# Reshaping a minibinder against a roadblock/LC7 protein

The surface that this binder covered was formed by a helix, a neighbouring strand and the adjoining loops. It belonged to a roadblock/LC7 domain-containing protein from an unclassified Salinibacterium, and the sequence shown may be just one domain of that protein.

Target sequence: MTAAHKDKEIINAARAALDALKATCPSLVFATLVTDDGFEVASYPASHQDDGGLAGMSSSVQALADAVGREMEVGESDYVIIASRGGHIIQRRVPGLPLVLAAVFDHAETLGKALSVSRVSAERLGRIRASTAATPAA

Starting binder, 76 residues: SMSLEEFARRLMEYLIELFANNGKDPEKHREILQKAAALARRFAKENGMTDEEAKEFFKGGLVMAEPEAAKELEKQ

Modelled complex:
């Protein structure tokens, strides 16, 4: 299986998912889709230069969530919410793909809507592998 | 007992420490994660959760918060 950050279909779908998320929520300030290993697959805004801050932050959040999940014997959490003075950060695993969505919304957005649109975006993106798996690729 | 607000705030402190470490010190990285895990177990115990209640609570999601934002969580 091709690594997700090198799979052109996943990369294109990830970019489209972030564009759709911004279109749905103008309050979106920043978003990234990263692999479990911390490799960025897509970002909003589409940045040519990543100094490691975007991927590193998502990796740190995931490491913390994983440590708590292991201690509490629950495995993976559905989402992580980071509430800050600058806005809401939602990190959510993409079901069906080895990806994590991290999205930052400004305070114009309610936490409930941020959670809902992030969930829908991640679920829609995760279904592309199911459709691709129906194609004889392996 | 530890409130959700305090739990979220202390987790945020650990996230900040973990991000600042940025892989520079693997032992500190492990220590921070161990402290976050211990904090979660303490939160569950202080709130009287059974193992199953704790599993359900943490399976649904994890919340971290800066101090001023943490008060918004009490409304959730």
């Amino acid at each position: 299986m091709t690594a997700a950050h090198k799979d052109k279909e996943i990369i294109n779908a990830a970019r489209a998912a972030l564009d759709a998320l911004k279109a749905t929520c103008p309050s979106l300030v920043f978003a990234t889709l990263v692999t479990d290993d911390g490799f960025e697959v897509a970002s909003y805004p589409a940045s040519h230069q990543d100094d490691g801050g975007l991927a590193g932050m998502s990796s740190s959040v995931q490491a913390l969530a994983d440590a708590v999940g292991r201690e509490m014997e629950v495995g993976e959490s559905d989402y992580v919410i980071i509430a800050s003075r600058g806005g809401h950060i939602i990190q959510r695993r993409v079901p069906g793909l080895p990806l994590v969505l991290a999205a930052v919304f400004d305070h114009a957005e309610t936490l409930g809507k941020a959670l809902s649109v992030s969930r829908v975006s991640a679920e829609r993106l995760g279904r592309i592998r199911a459709s691709t798996a129906a194609t004889p690729a392996a | 007992s530890m409130s959700l607000e305090e739990f979220a705030r202390r987790l945020m402190e650990y996230l900040i420490e973990l991000f600042a470490n940025n892989g520079k010190d693997p032992e500190k990285h492990r220590e921070i994660l161990q402290k976050a895990a211990a904090l979660a177990r303490r939160f569950a115990k202080e709130n009287g959760m059974t193992d199953e209640e704790a599993k359900e609570f943490f399976k649904g999601g994890l919340v971290m918060a800066e101090p001023e934002a943490a008060k918004e969580l009490e409304k959730q």

The binder's first three helices lay over the target's helix and the loop after it, while a short binder strand paired with the target's strand. Each trial was made on the best design so far. All structures and binding outcomes here were computational estimates, and none was measured.

## Trial 1: Leu15 to Asn, Gly60 to Ser, Val63 to Pro

Changing binder Leu15 to Asn, Gly60 to Ser and Val63 to Pro scored above the starting design. In the first helix, Asn15 kept leucine's packing against target Val61 and Leu64 and added hydrogen bonds to target Ser60 and the Val61 backbone. Binder Ser60 retained glycine's backbone bond to target Tyr79, while Pro63 only grazed target Ile81. Binder Lys59 also gained a salt bridge to target Asp78. No mutation could be credited individually, and all three were carried forward.

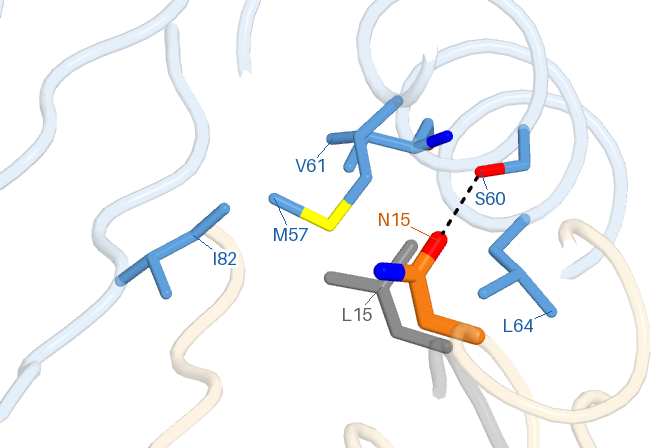
Leu15 to Asn near target Ser60, Val61 and Leu64, with the old side chain gray, the new one orange and target residues blue. These views use one predicted model apiece and draw its polar contacts as dashes; some don't hold up in repeat predictions, and the text doesn't count them.

## Trial 2: Asn22 to Asp

Binder Asn22 to Asp scored about level with the best design so far and was not kept. Neither side chain at this loop position made lasting contact with the target, which probably explained why the added charge mattered little.

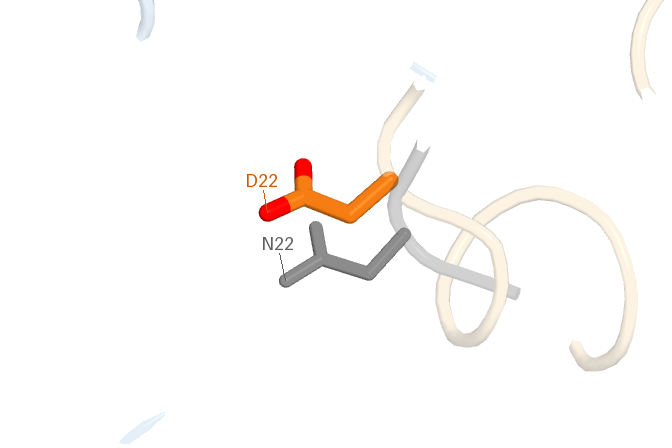
Asn22 to Asp, with no target residue near enough to draw.

## Trial 3: Lys59 to Asn

Replacing binder Lys59 with Asn scored below the best design so far. From the third helix, lysine had packed against target Val74, hydrogen-bonded to the backbone of Glu76 and Asp78, and paired with Asp78's charge. The shorter, neutral asparagine merely brushed Val74, suggesting that this loop favored reach and positive charge.

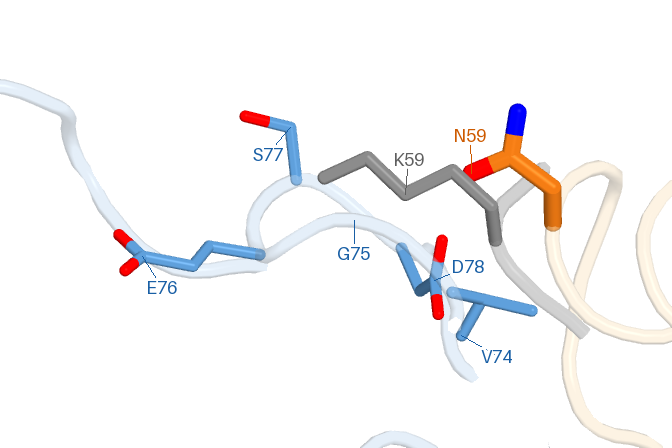
Lys59 to Asn beside target Val74, Glu76 and Asp78.

## Trial 4: Asn15 to Ala, Ser60 to Gly, Lys71 to Glu

Binder Asn15 to Ala, Ser60 to Gly and Lys71 to Glu together left the score about unchanged and were set aside. Alanine gave up asparagine's hydrogen bonds and met the target helix only lightly. Gly60 still bonded to target Tyr79, and binder position 71 remained outside the interface. Asn15's bonds therefore seemed dispensable, although new contacts elsewhere may have compensated.

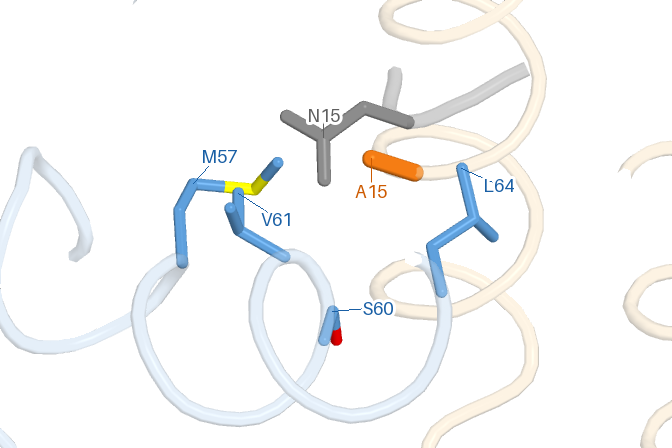
Asn15 to Ala facing target Met57, Ser60, Val61 and Leu64.

## Trial 5: Met12 to Tyr

With binder Met12 changed to Tyr, the design scored above the best so far and replaced it. Both side chains packed from the first helix against target Ile82. A broad, rigid ring may have covered that hydrophobic residue better, but the contacts alone did not explain the gain.

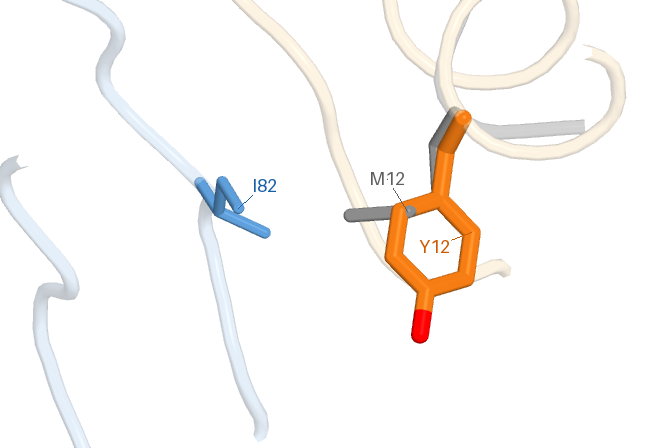
Met12 to Tyr next to target Ile82.

## Trial 6: Leu62 to Lys, Ala65 to Ile

The binder strand mutations Leu62 to Lys and Ala65 to Ile scored below the best design so far. Lys62 preserved the strand pairing and formed a salt bridge with target Asp78, but lost leucine's contact with target Val80. Ile65 packed more fully against target Ala83. Meanwhile, binder Phe58 and Lys59 lost hydrogen bonds to the target loop, so a charge in this largely hydrophobic spot may have disturbed its neighbours.

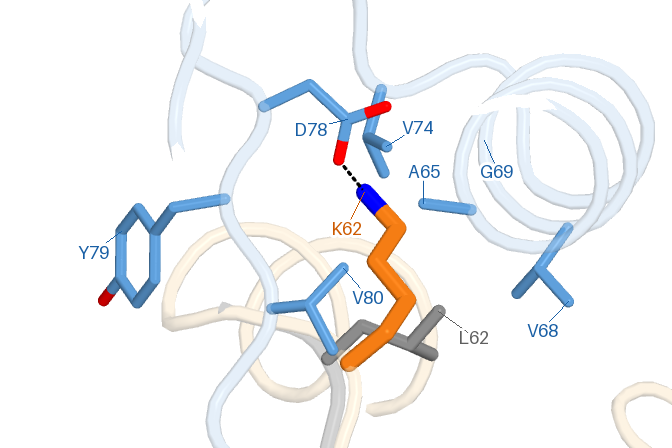
Leu62 to Lys among target Ala65, Val68, Asp78 and Val80.

## Trial 7: Phe58 to Tyr

Binder Phe58 to Tyr made no real difference to the score, and phenylalanine stayed. Either ring packed from the third helix against target Val68 and Met72, with the same backbone hydrogen bond to target Ser77. The extra hydroxyl found no partner on the target.

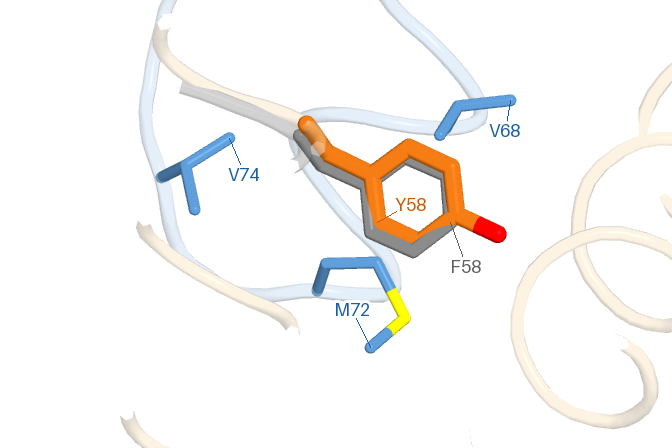
Phe58 to Tyr against target Val68 and Met72.

## Trial 8: Phe58 to Leu, Ala69 to Ile

Combining binder Phe58 to Leu with Ala69 to Ile scored below the best design so far. Leu58 still met target Val68 and Met72 and added Val74, but its backbone bond to Ser77 disappeared, as did nearby polar contacts from binder Lys55 and Lys59. Ile69, in the fourth helix, extended alanine's packing to target Arg85. A ring at 58 may have helped seat the target loop, though either mutation could have been responsible.

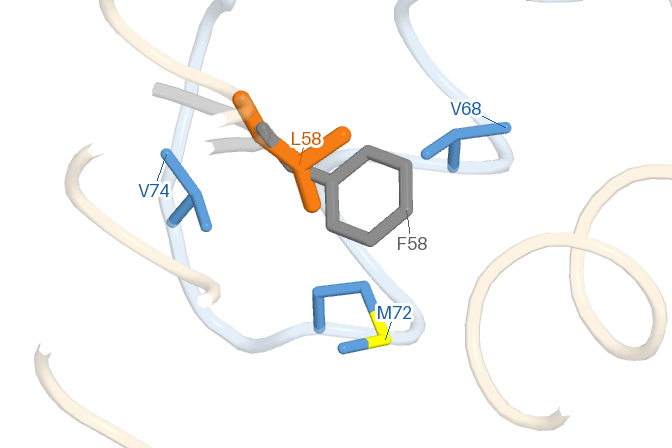
Phe58 to Leu near target Val68, Met72 and Val74.

## Trial 9: Leu33 to Ile

The score held about steady for binder Leu33 to Ile, which was not adopted. From the second helix, isoleucine still packed against target Ala63 and Ala67, though no longer against Leu64. This nonpolar patch apparently tolerated a change of shape.

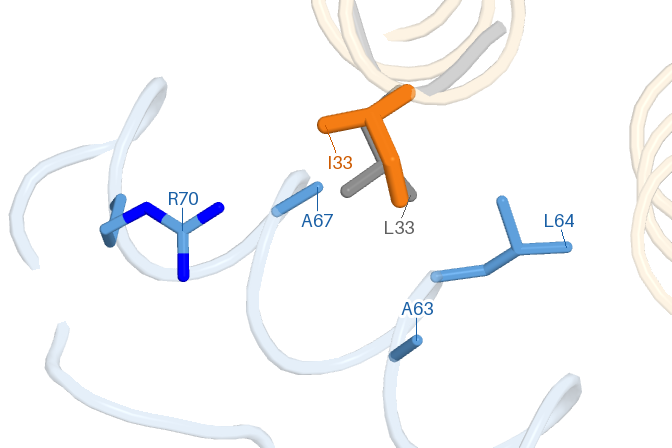
Leu33 to Ile over target Ala63, Leu64 and Ala67.

## Trial 10: Arg41 to Asp, Glu66 to Leu, Ala69 to Val

Binder Arg41 to Asp, Glu66 to Leu and Ala69 to Val scored far below the best design so far. In the second helix, arginine had formed a salt bridge and hydrogen bond with target Glu71 and packed against Met72. Aspartate lost all this and put a negative charge beside Glu71. Leu66 and Val69 kept their predecessors' contacts with target Ala83 and Ser84, making repulsion the likeliest cause, though it was not tested alone.

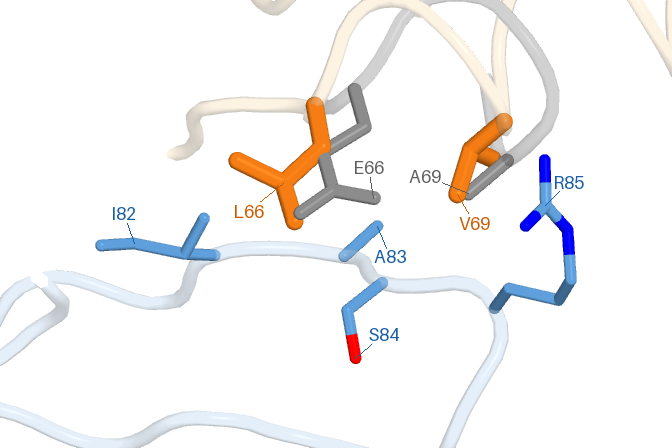
Glu66 to Leu and Ala69 to Val alongside target Ile82, Ala83, Ser84 and Arg85.

## Trial 11: Met64 to His

On its own, binder Met64 to His dropped the score far below the best design so far. Methionine had reached from the binder strand into a hydrophobic cluster of target Val61, Leu64, Val80 and Ile82. Histidine kept the strand pairing but packed only against Ile82. Its polar, rigid ring probably suited this greasy site poorly.

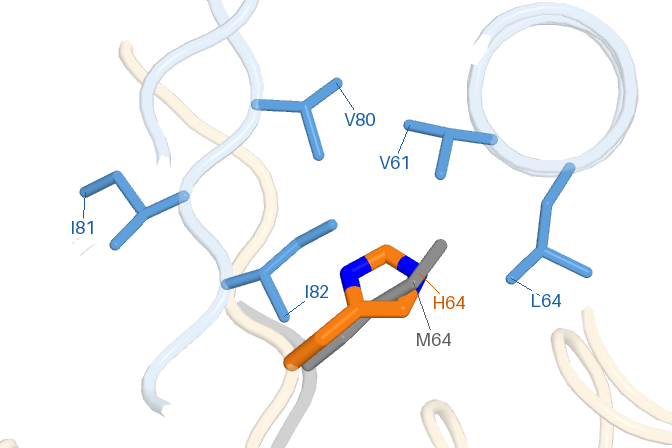
Met64 to His among target Val61, Leu64, Val80 and Ile82.

## Trial 12: Ala65 to Glu

Binder Ala65 to Glu scored much the same as the best design so far and was left behind. The longer side chain made firmer contact with target Ala83, but its charge gained no partner. This strand position appeared to have room to spare.

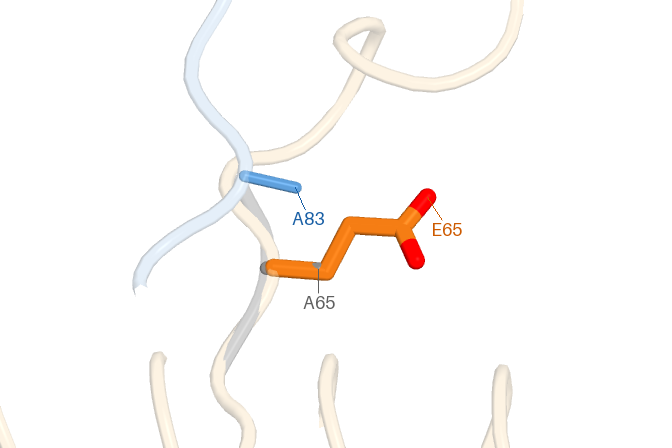
Ala65 to Glu beside target Ala83.

## Trial 13: Tyr14 to Glu, Leu33 to Asp

A score far below the best design so far followed binder Tyr14 to Glu and Leu33 to Asp. In the first helix, Glu14 lost tyrosine's faint contact with target Leu64. Asp33 retained only target Ala67, giving up Ala63 and Leu64. Since isoleucine had been tolerated there, the likely problem was a charge against a nonpolar surface, although Glu14 may have contributed.

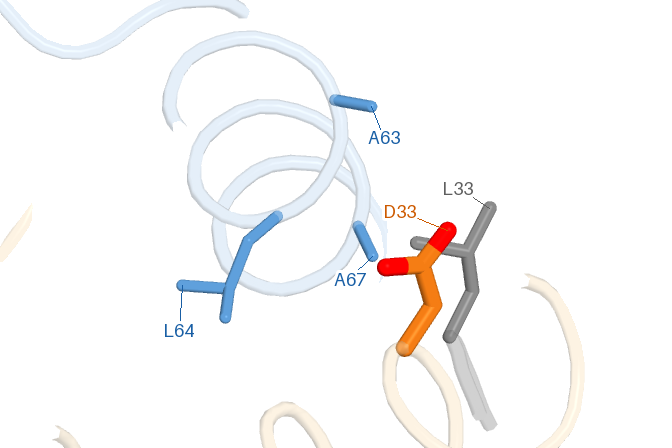
Leu33 to Asp facing target Ala63, Leu64 and Ala67.

## Trial 14: Tyr14 to Phe, Ala54 to Val

Binder Tyr14 to Phe with Ala54 to Val scored on a par with the best design so far, and neither was retained. Light contacts became fuller packing, with Phe14 on target Leu64 and Val54, in the third helix, on target Met72. Any benefit may have been offset by losing binder Lys55's salt bridge to target Glu73 and binder Arg41's hydrogen bond to target Glu71.

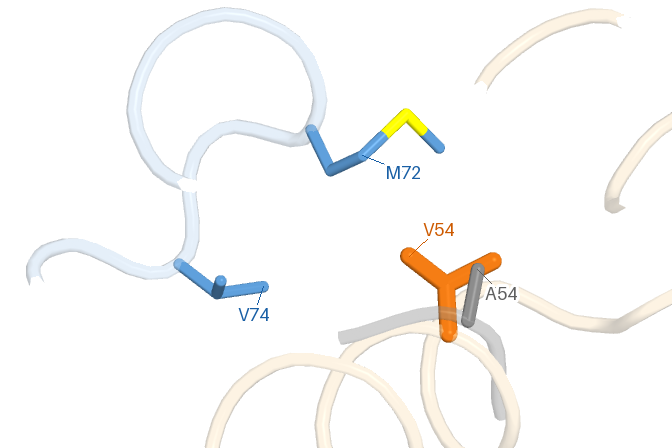
Ala54 to Val near target Met72 and Val74.

## Trial 15: Asn15 to Ile, Lys59 to Ser

Mutating binder Asn15 to Ile and Lys59 to Ser scored far below the best design so far. Ile15 packed against target Ser60, Val61 and Leu64 without asparagine's hydrogen bonds. Ser59 still touched target Val74 but lost lysine's bonds to Glu76 and Asp78. Binder Lys55's salt bridge also disappeared, so a weaker hold on the loop plausibly contributed.

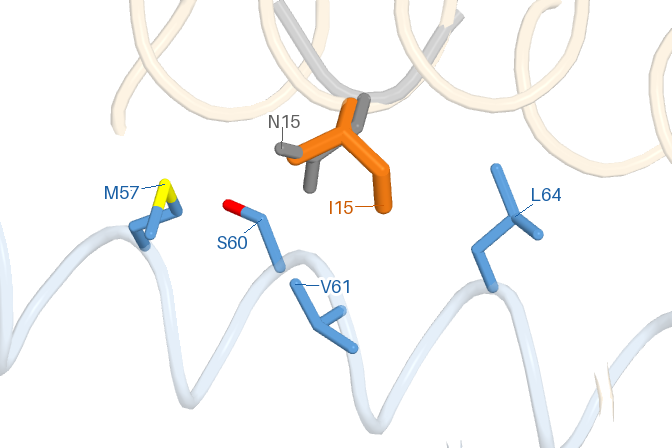
Asn15 to Ile against target Ser60, Val61 and Leu64.

## Trial 16: Tyr12 to Ile, Glu66 to Asp

Binder Tyr12 to Ile plus Glu66 to Asp came in far below the best design so far. Isoleucine scarcely reached target Ile82. In the loop after the binder strand, Asp66 lost glutamate's backbone pairing with target Ala83 and most of its packing against Ser84. Both shorter side chains seemed to loosen this end of the interface, but their effects could not be separated.

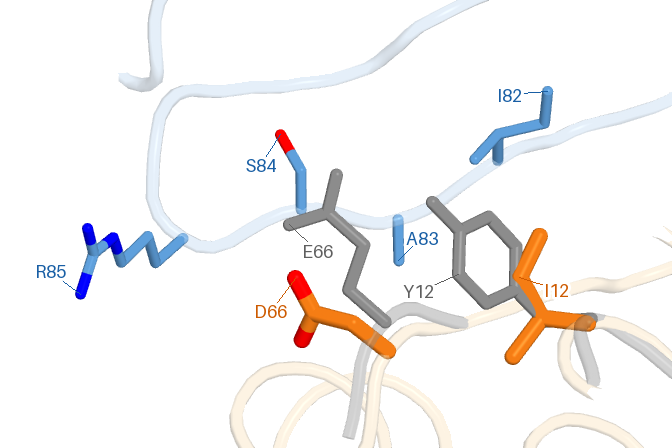
Tyr12 to Ile and Glu66 to Asp around target Ile82, Ala83, Ser84 and Arg85.

## Trial 17: Ala40 to Leu

Enlarging binder Ala40 to Leu scored far below the best design so far. Alanine in the second helix had sat against target Val68, whereas leucine met Met72 instead. Binder Phe58 lost Met72, and binder Leu33 and Lys55 also lost contacts. The larger side chain had probably crowded a close fit between helices.

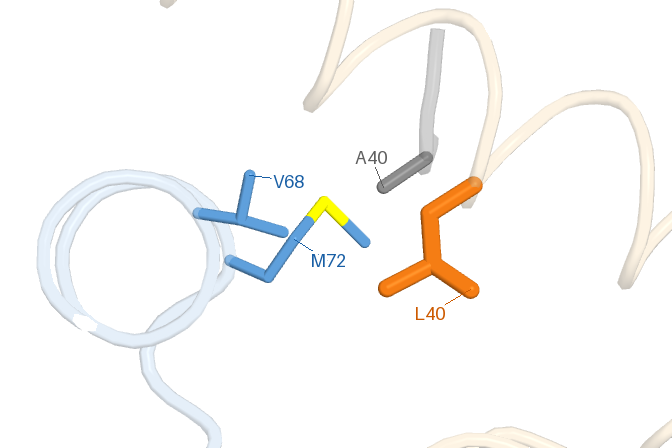
Ala40 to Leu beside target Val68 and Met72.

## Trial 18: Lys59 to Ser

Binder Lys59 to Ser alone scored below the best design so far. Serine kept contact with target Val74 and the backbone of Asp78, but lost the salt bridge and the bond to Glu76. As with asparagine, a short neutral residue seemed a poor substitute. The drop was smaller than in trial 15, implying that Ile15 had added a cost, perhaps because its branch point lies close to the helix backbone.

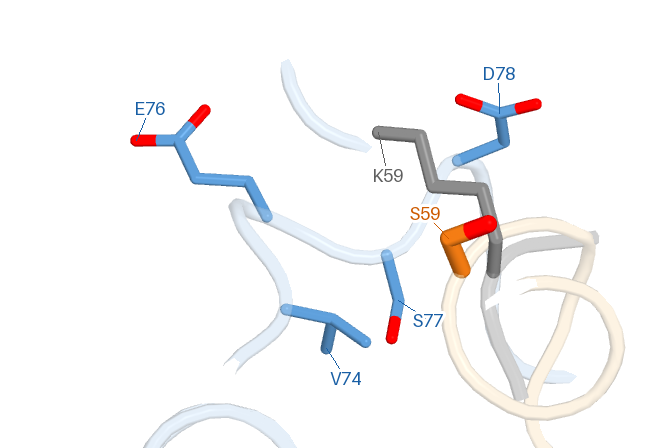
Lys59 to Ser near target Val74, Glu76 and Asp78.

## Trial 19: Asn15 to Leu, Met64 to Leu

Binder Asn15 to Leu and Met64 to Leu scored above the best design so far, and both were kept. The restored Leu15 traded hydrogen bonds for packing against target Ser60 and Val61. Binder Leu64 maintained the strand pairing and packed against target Leu64 and Ile82, though it lost Val61 and Val80. Binder Ala36 also gained contact with target Leu64. The leucines may have fitted this hydrophobic surface well together, but neither was tested alone.

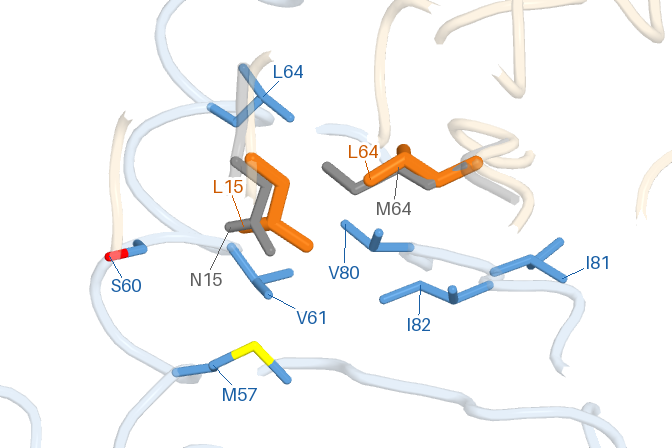
Met64 to Leu and Asn15 to Leu among target Ser60, Val61, Leu64 and Ile82.

## What the predictions favor on this target

The design from trial 19 was the best overall, scoring far above the start with a confidently predicted interface. It differed from the start at binder Tyr12, Ser60, Pro63 and Leu64.

Final binder: SMSLEEFARRLYEYLIELFANNGKDPEKHREILQKAAALARRFAKENGMTDEEAKEFFKSGLPLAEPEAAKELEKQ

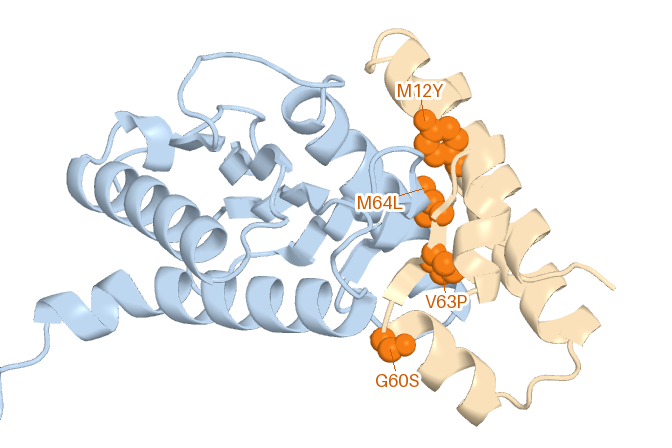
The final complex, with the target pale blue, the binder pale orange and side chains that differ from the start shown as orange spheres.

The predictions favored a hydrophobic centre supported by strand pairing from binder positions 62, 64 and 66 to target Tyr79, Ile81 and Ala83. The best design had leucines at binder 15, 62 and 64, and tyrosine at 12 over target Ile82. Leucine or isoleucine suited binder 33, either phenylalanine or tyrosine suited 58, and a small alanine suited 40. At the edge, long positive side chains were favored, with binder Lys59 meeting target Asp78 and, less directly tested, binder Arg41 meeting target Glu71.

The clearest things to avoid were histidine at binder 64, bulk at 40 and short neutral residues at 59. Combined mutations also argued, less certainly, against charge at 33 or 62, an acid at 41, isoleucine at 12 or 15, and replacing Glu66 or Ala69.